The antibody Fv covers a patch of 2-iminobutanoate/2-iminopropanoate deaminase from Pseudomonadota where an acidic loop with an exposed tyrosine runs beside a helical surface bearing lysines and aromatic rings. Every structure and outcome here is a computer prediction, and none has been measured.

Target sequence: MERRFIEGTWQKKNRAFSPAVITKDGTTIWLAGHEAIHDDYGETLAGDFDAQTHQAFKLLTATLSETGGKLTNLVTMTVYILDARYGDNFIKIRKKYFENFPASALLTVSGFAHPDMMVEIQGIAVINDS

Starting design: VH: QVQLVESGGGVVQPGRSLRLSCAASGFKFDLYRMHWVRQAPGKGLEWVALISVDGSRKYYSDSVKGRFTISRDNSKNTLYLQLKSLRPDDTAVYYCVGGPFADVSNALEHWGQGTLVTVSS VL: DIQMTQSPSSLSASIGDRVTITCRASRHVGNKLNWYQHKPGRAPKLLIYEASKLQAGVPSRFSGSGSGTDFTFTISSLQPEDFATYYCQQDLRVPLAFGGGTKVDIK

The two are predicted to dock like this:
């Protein structure tokens, strides 16, 4: 499996995404939306956008681990946030999890399936055939 | 390689305060969940506190709640424990502990060598 | 709060022996149970996580099993470097909790 990250403009790199990711061969993992309104210990994350974002990345990592993959195998993500004012928070956190950035859309929505949700991440990963 | 180095331990009188520090290196500190764990002389390990990656969420054992404060400065890669109203039964070696937040496991993966706090009259 | 009861509190064994340590949680913890080794004058070391998974760099003579409330830690063939105190620990809920420890002495 080969992956090539198309280099974006300085502004796009600063927002932690690639304009495109090219893959050849490999196994495609189609991921559901991942979100968290509770931390690992069952405590609420209501009102805490940054904690929900970190927890969502942890849940994605857990799902990908079951498939033999890891978070850096993401080739694209679609990110839904509750308010545009959280966009920069999301980008700061995403920068920490990736060296080569996936393709991305970051969208504000009017609501989620649960009133405490502030962020949801859906994506596609590609891993080596084995 | 991950390194965690505690400092600030010492001998103090009951009722006094002390601040422990833990210098971290070799990893992305702001993606690590961090803990303090202690061991009193002749006793087992006791979990003391944990702090989330951005410092916004803090949890304490009942034995220290209200007296100890965990904090972190991600710009300095440093974890802190403020110990107030110290008691003789707070005498222990205090370990700085952490692991990557996003790992599937929350186990206490990386440990420092510890710093000794002695509370005696 | 979840209490962890570990037994035995101490044991003596010969090199080559199979050593078994048990840990019981006061409430169901699923597989959120870890095992640590602690030698005098050293930092504790993670051996087993998620009840049965071996931490990287840990010899295969160490193993863990169980789920829910009853857990077992085994050293299949005790080596001289294995004298230490061993602790179980749950990480399902705060406050996190360790067992009381099992001191393993080499005869």
């Amino acid at each position: 499996m080969e992956r090539r990250f198309i280099e974006g403009t300085w502004q796009k790199k600063n927002r932690a995404f690639s304009p495109a990711v090219i893959t050849k061969d490999g196994t495609t993992i189609w991921l559901a939306g991942h979100e968290a309104i509770h931390d690992d210990y069952g405590e609420t994350l209501a009102g805490d956008f940054d904690a929900q974002t970190h927890q969502a990345f942890k849940l994605l990592t857990a799902t990908l681990s079951e498939t033999g993959g890891k978070l850096t195998n993401l080739v694209t993500m679609t990110v839904y946030i509750l308010d545009a004012r959280y966009g920069d928070n999301f980008i700061k956190i995403r920068k920490k999890y990736f060296e080569n950035f996936p393709a991305s859309a970051l969208l504000t929505v009017s609501g989620f399936a649960h009133p405490d949700m502030m962020v949801e991440i859906q994506g596609i990963a590609v891993i080596n055939d084995s | 390689q991950v390194q965690l180095v505690e400092s600030g331990g010492g001998v103090v009188q009951p009722g006094r305060s002390l601040r422990l520090s833990c210098a971290a290196s070799g990893f992305k500190f702001d993606l690590y969940r961090m803990h303090w764990v202690r061991q009193a002389p002749g006793k087992g390990l006791e979990w003391v506190a944990l702090i989330s990656v951005d410092g916004s969420r803090k949890y304490y054992s009942d034995s220290v709640k209200g007296r100890f404060t965990i904090s972190r400065d991600n710009s300095k890669n440093t974890l802190y424990l403020q110990l107030k109203s110290l008691r003789p039964d707070d005498t222990a070696v205090y370990y700085c502990v952490g692991g990557p937040f996003a790992d599937v496991s929350n186990a206490l993966e990386h440990w420092g060598q510890g710093t000794l706090v002695t509370v005696s009259s | 709060d979840i209490q962890m009861t570990q037994s035995p509190s101490s044991l003596s064994a010969s090199i080559g022996d199979r050593v078994t340590i048990t840990c019981r949680a006061s409430r169901h913890v699923g597989n959120k149970l870890n095992w640590y080794q602690h030698k005098p004058g050293r930092a504790p070391k993670l051996l087993i996580y998620e009840a049965s998974k071996l931490q990287a760099g840990v010899p295969s003579r160490f193993s863990g099993s169980g789920s829910g409330t009853d857990f077992t830690f085994t050293i299949s063939s005790l080596q001289p470097e294995d004298f230490a105190t061993y602790y179980c620990q749950q990480d399902l809920r705060v406050p996190l909790a360790f067992g009381g420890g099992t001191k393993v002495d080499i005869k």

H: and L: mark heavy and light chain residues, numbered sequentially along each chain; residues without a prefix belong to the target. At the start, CDR-H1 reaches Lys96, Tyr97 and Asp40, CDR-H2 follows the loop from Asp39 to Asp48, CDR-H3 lies along His54, Gln55 and Lys58, and CDR-L3 meets Tyr41. Each variant is made from the best design so far and compared with it.

H:Asp30Glu ranks about the same as the starting design. The longer acid in CDR-H1 still rests against Lys96 and forms the salt bridge, so the flexible lysine appears to accept either reach. Aspartate stays.

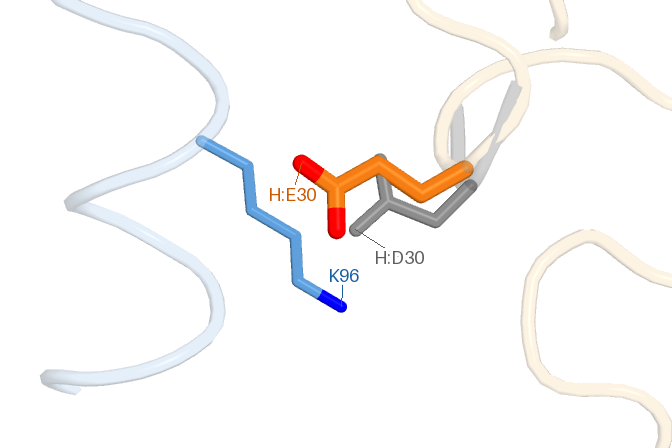
H:Asp30Glu beside Lys96, with the old side chain in gray, the new one in orange and the target in blue. Each close-up shows one of several predicted models, with close polar atoms joined by dashes; a bond that most other predictions lack is treated as absent in the text.

H:Gly99Gln/H:Asp103Asn raises predicted affinity and becomes the best design so far. In CDR-H3, glutamine grazes Tyr41 where glycine had no steady contact, and asparagine keeps the backbone hydrogen bond to Lys58. H:Asn106 loses its hydrogen bond to Asp40. Filling space near Tyr41 or shedding negative charge against an acidic site could each help, but the pair does not separate them.

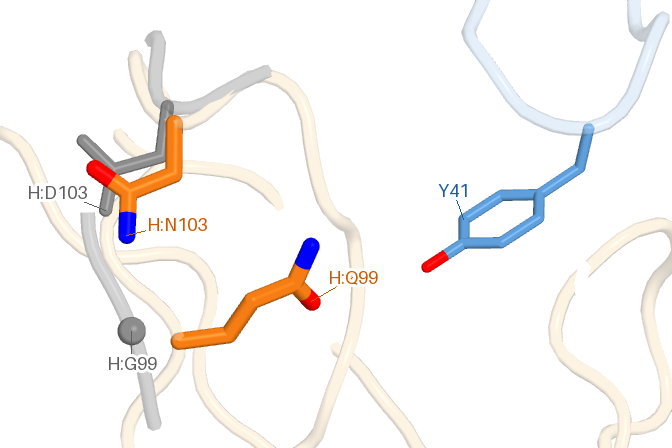
H:Gly99Gln and H:Asp103Asn, shown with Tyr41.

With H:Tyr59Trp/L:Val94Ile, computed binding holds level. The CDR-H2 tyrosine hydrogen bonds to Asp39 and lies against Glu43, whereas tryptophan only brushes them. Isoleucine in CDR-L3 covers Tyr41 as valine does, and the hydrogen bond to that residue passes from H:Arg33 to H:Gln99. Neither mutation is kept.

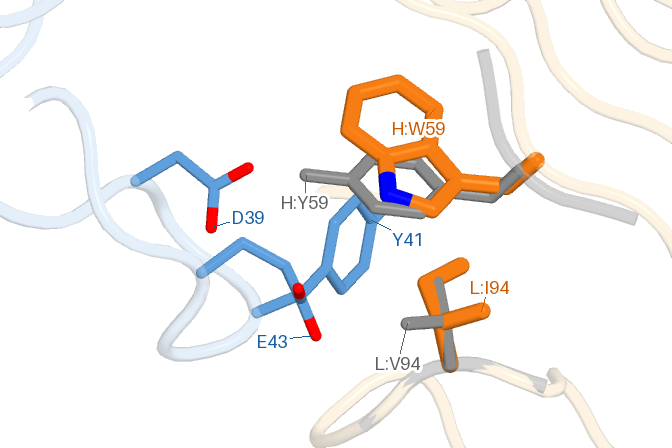
H:Tyr59Trp and L:Val94Ile with Asp39, Tyr41 and Glu43.

H:Phe101Tyr/H:Asn106Tyr ranks far worse. At H:101 the ring stays on His54, Gln55 and Lys58 and gains a hydrogen bond to Gln55, but its backbone bond to Lys58 goes. Tyrosine at H:106 leaves Asp40 and merely leans on Lys58, where asparagine hydrogen bonds. H:Asn103 also lets go of Lys58, suggesting that the added bulk unseats CDR-H3.

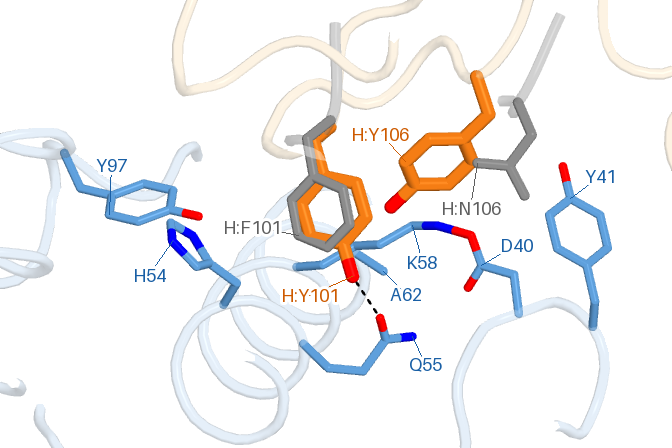
H:Phe101Tyr and H:Asn106Tyr among Asp40, His54, Gln55 and Lys58.

The modelled interaction gets much weaker with H:Leu31Arg. Leucine in CDR-H1 nestles against Lys96 and Tyr97; arginine trades that for a hydrogen bond to the Lys96 backbone, and neighbouring H:Lys28 and H:Asp30 lose contacts with Lys96 too. A positive charge is probably a poor substitute for a nonpolar group between a lysine and an aromatic ring.

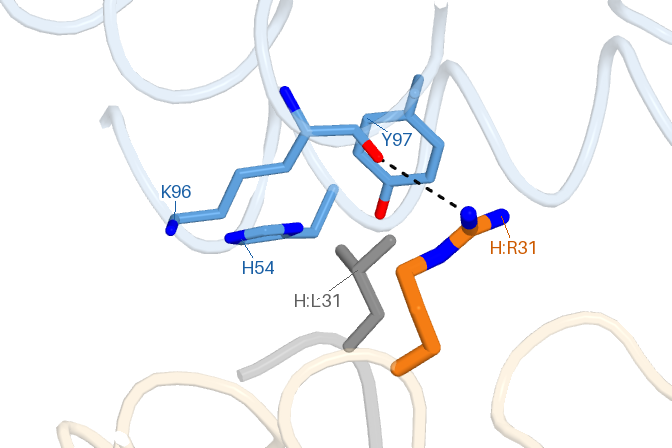
H:Leu31Arg near His54, Lys96 and Tyr97.

For H:His35Glu/H:Phe101Ile, computed binding goes down sharply. Histidine in CDR-H1 skims Tyr41, while glutamate finds no lasting partner. Isoleucine abandons the His54, Gln55 and Lys58 surface for Tyr97, and the backbone bonds from H:101 and H:103 to Lys58 vanish. Both the missing ring and a new acid near the acidic loop may contribute.

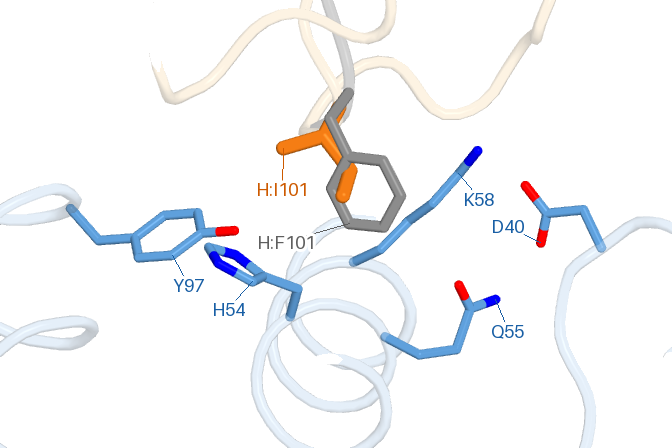
H:Phe101Ile with His54, Gln55, Lys58 and Tyr97.

L:Val94Ile on its own leaves predicted affinity unchanged. Either branched side chain sits against Tyr41, so the extra carbon seems to add little. Elsewhere H:Gln99 gains a hydrogen bond to Tyr41 and H:Tyr59 loses its bond to Asp39. Valine stays.

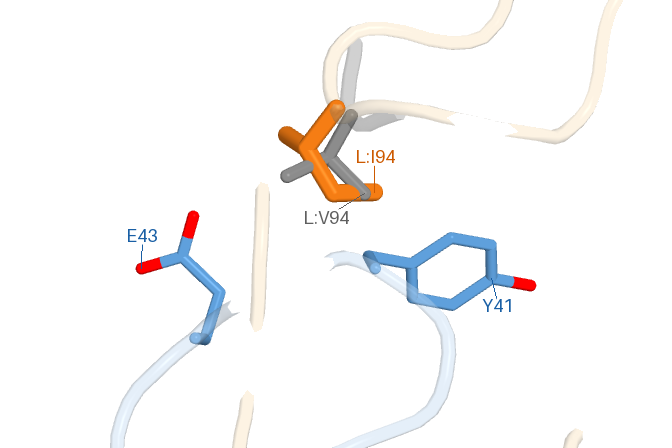
L:Val94Ile beside Tyr41 and Glu43.

H:Arg57Lys/L:Asp91Asn also makes no real difference to the ranking and is set aside. Lysine in CDR-H2 keeps the salt bridge to Asp48 but gives up arginine's hydrogen bond to the Thr44 backbone and its contact with Leu45. H:Ser56 picks up a hydrogen bond to Asp48, while H:Asn103 loses its bond to Lys58. L:91 stays at the fringe of Tyr41. The positive charge may be what matters most at H:57.

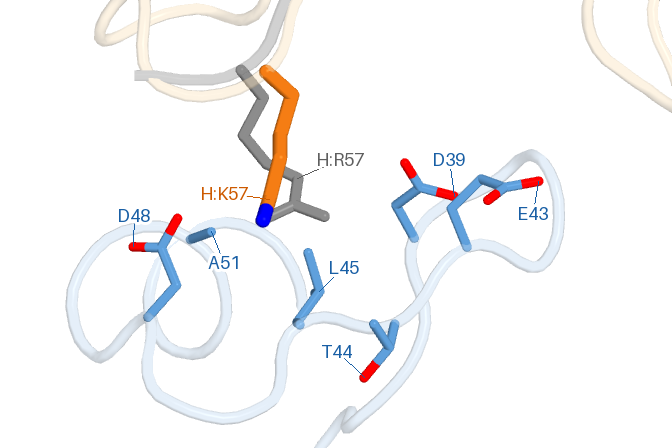
H:Arg57Lys with Thr44, Leu45 and Asp48.

H:Arg33Ser/H:Phe101Ile lowers predicted affinity. The CDR-H1 arginine forms a salt bridge with Asp40 and both hydrogen bonds to and lies against Tyr41; serine reaches neither. Isoleucine retains only His54, and the backbone bonds to Lys58 disappear again. Removing arginine's charge from the vicinity of Lys58 is evidently not enough to offset these losses.

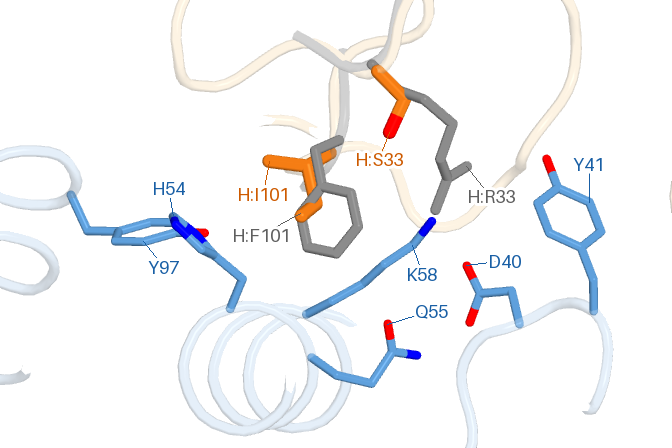
H:Arg33Ser and H:Phe101Ile with Asp40, Tyr41, His54 and Lys58.

The modelled interaction gets stronger with H:Asp54Ser/H:Val104Lys, and both mutations are carried forward. Aspartate in CDR-H2 sits close to the like charges of Asp48 and Asp50. Serine removes that repulsion, lightly touching Asp50, and H:Ser56 now hydrogen bonds to Asp48. Lysine in CDR-H3 gives up valine's contact with Ala62 and finds no steady partner. Charge relief is a plausible cause, though the lysine could also help at longer range.

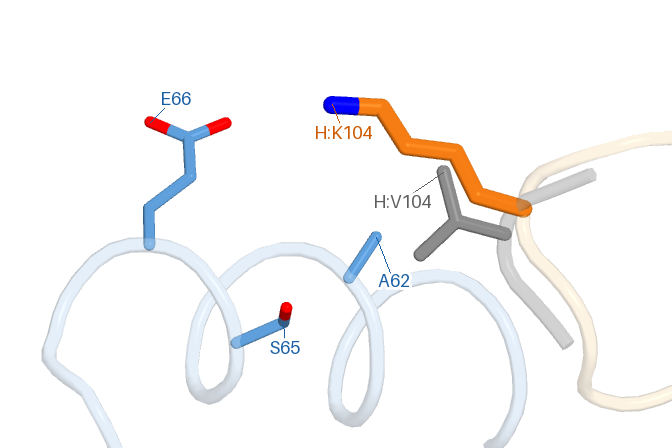
H:Val104Lys near Ala62, Ser65 and Glu66.

H:Leu31Ser ranks worse. Serine makes no stable contact where leucine meets Lys96 and Tyr97, and further away H:Asn106 shifts from Asp40 and Lys58 toward Tyr41. A small polar residue and a long charged one both fall short here, which points to leucine's nonpolar bulk as the useful feature.

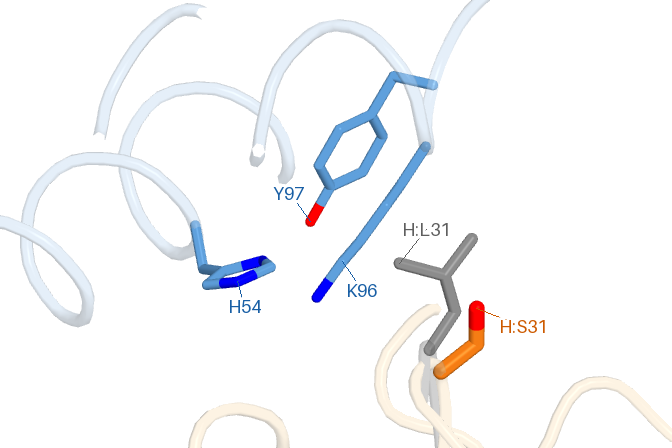
H:Leu31Ser with His54, Lys96 and Tyr97.

Predicted affinity is far lower for H:Asp30Tyr/H:Asn106Tyr. The mutations remove the acid that pairs with Lys96 and the amide that sits between Asp40 and Lys58. The variant has no reliably predicted placement on the target, so its contacts cannot explain the drop. Tyrosine at H:106 again accompanies a large loss, though never in isolation.

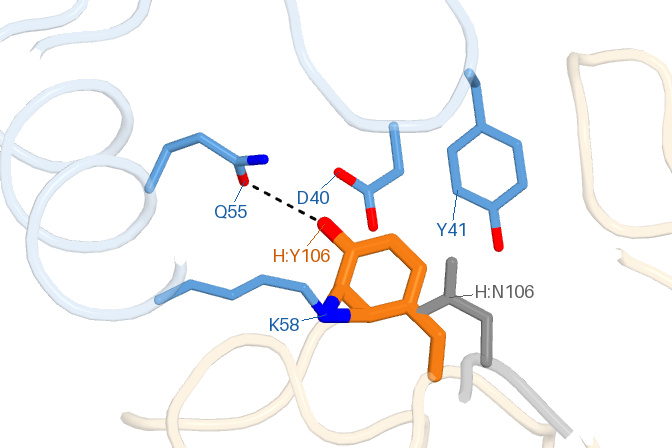
H:Asn106Tyr with Asp40, Tyr41, Gln55 and Lys58.

Computed binding goes down with H:Tyr59Leu/H:Phe101Trp. Leucine keeps the contact with Glu43 but cannot hydrogen bond to Asp39. Tryptophan covers the same helix residues as phenylalanine, extends to Tyr97, and hydrogen bonds to Tyr97 and the His54 backbone, while the backbone bond from H:101 to Lys58 is lost. The broader contact does not improve the pair, and either mutation could carry the cost.

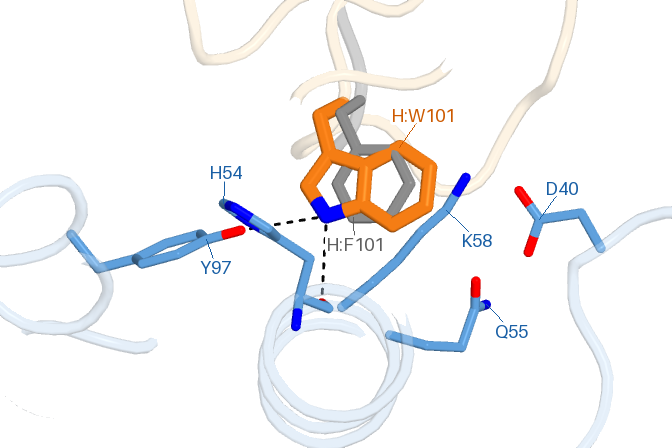
H:Phe101Trp among His54, Gln55, Lys58 and Tyr97.

H:Ala102Leu ranks better and becomes the best design so far. Alanine in CDR-H3 hardly reaches Lys58 and Thr61, whereas leucine settles against Lys58 and Tyr97 with no contact lost elsewhere. The gain belongs to this mutation alone, and likely comes from burying nonpolar surface against the lysine's carbon chain and the tyrosine ring.

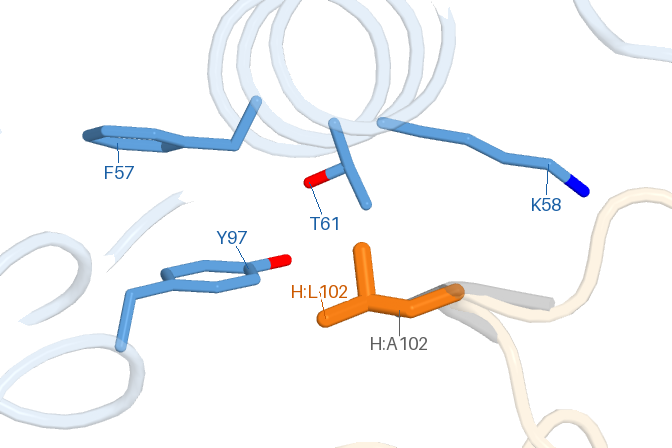
H:Ala102Leu with Phe57, Lys58, Thr61 and Tyr97.

H:Asp30Glu/H:Asn106Leu leaves the modelled interaction about as strong as before and is not kept. Glutamate again preserves the Lys96 salt bridge. Leucine loses the hydrogen bond to Lys58 but lies against Asp40 and Tyr41. That bond therefore seems dispensable, and the trouble in the H:Asn106Tyr variants may have more to do with size.

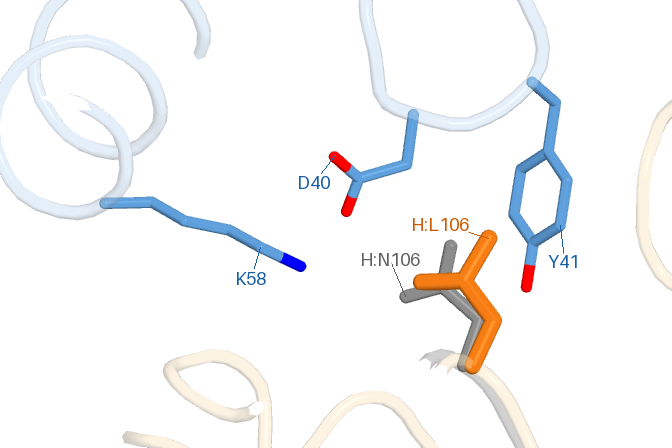
H:Asn106Leu beside Asp40, Tyr41 and Lys58.

H:Val53Asp/H:Tyr59Gly brings a large fall in computed binding. Aspartate keeps valine's contact with His54 and adds a hydrogen bond, but returns negative charge to CDR-H2, which faces acidic residues. Glycine gives up Asp39 and Glu43, and L:Val94 loses Glu43 as well. The charge and the missing ring are both plausible causes.

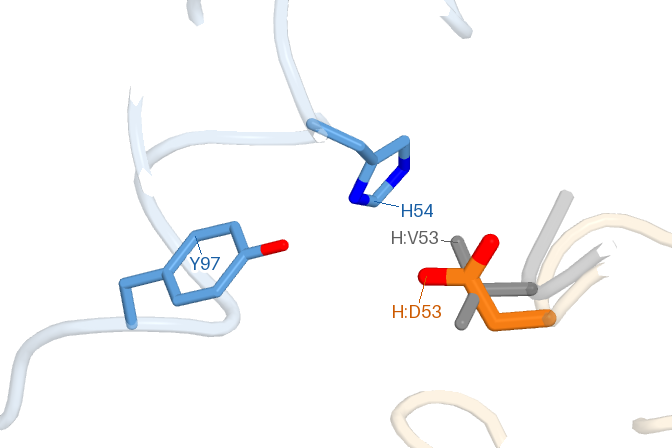
H:Val53Asp with His54 and Tyr97.

With H:Asp30Glu/H:Ser56Thr, predicted affinity stays about the same, and the best design so far stands. Threonine offers Asp48 a hydroxyl just as serine does, and glutamate pairs with Lys96 as before.

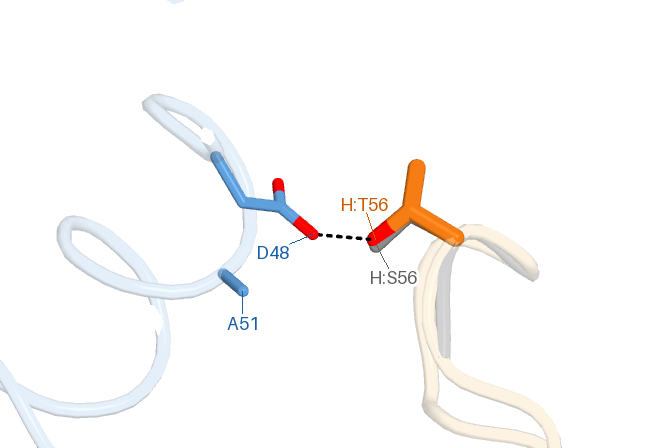
H:Ser56Thr near Asp48 and Ala51.

The best design overall carries H:Asp54Ser/H:Gly99Gln/H:Ala102Leu/H:Asp103Asn/H:Val104Lys with an unchanged light chain. It ranks far better than the start, and its interface is predicted with confidence.

Final design: VH: QVQLVESGGGVVQPGRSLRLSCAASGFKFDLYRMHWVRQAPGKGLEWVALISVSGSRKYYSDSVKGRFTISRDNSKNTLYLQLKSLRPDDTAVYYCVGQPFLNKSNALEHWGQGTLVTVSS VL: DIQMTQSPSSLSASIGDRVTITCRASRHVGNKLNWYQHKPGRAPKLLIYEASKLQAGVPSRFSGSGSGTDFTFTISSLQPEDFATYYCQQDLRVPLAFGGGTKVDIK

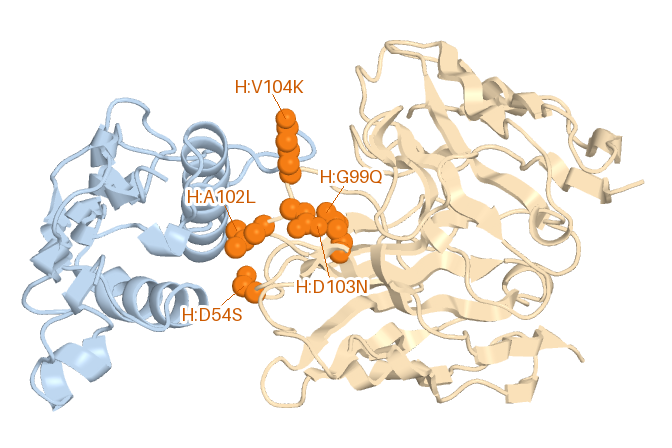
The final complex, with the target in pale blue, the binder in pale orange and side chains that differ from the start as orange spheres.

On the helical surface, the predictions favor nonpolar side chains. The clearest evidence is for leucine at H:31, against Lys96 and Tyr97, and leucine at H:102, against Lys58 and Tyr97. Phenylalanine at H:101 covers His54 and Lys58, with the backbone at H:101 and H:103 hydrogen bonding to Lys58. Every variant replacing that phenylalanine ranks worse, though each carries another mutation. An acid of either length at H:30 suits Lys96.

Along the acidic loop, they favor positive or neutral partners: arginine at H:33 for Asp40, arginine or lysine at H:57 and a small hydroxyl at H:56 for Asp48, a neutral residue at H:54, and an aromatic ring at H:59 beside Asp39 and Glu43. Tyr41 is enclosed by H:Arg33, H:Leu50, H:Gln99, L:Leu96 and a branched nonpolar residue at L:94. The predictions argue against polar or charged residues at H:31 and, on the less certain evidence of paired mutations, against acids in CDR-H2 near Asp48 and Asp50, loss of the ring at H:59, and a residue as bulky as tyrosine at H:106.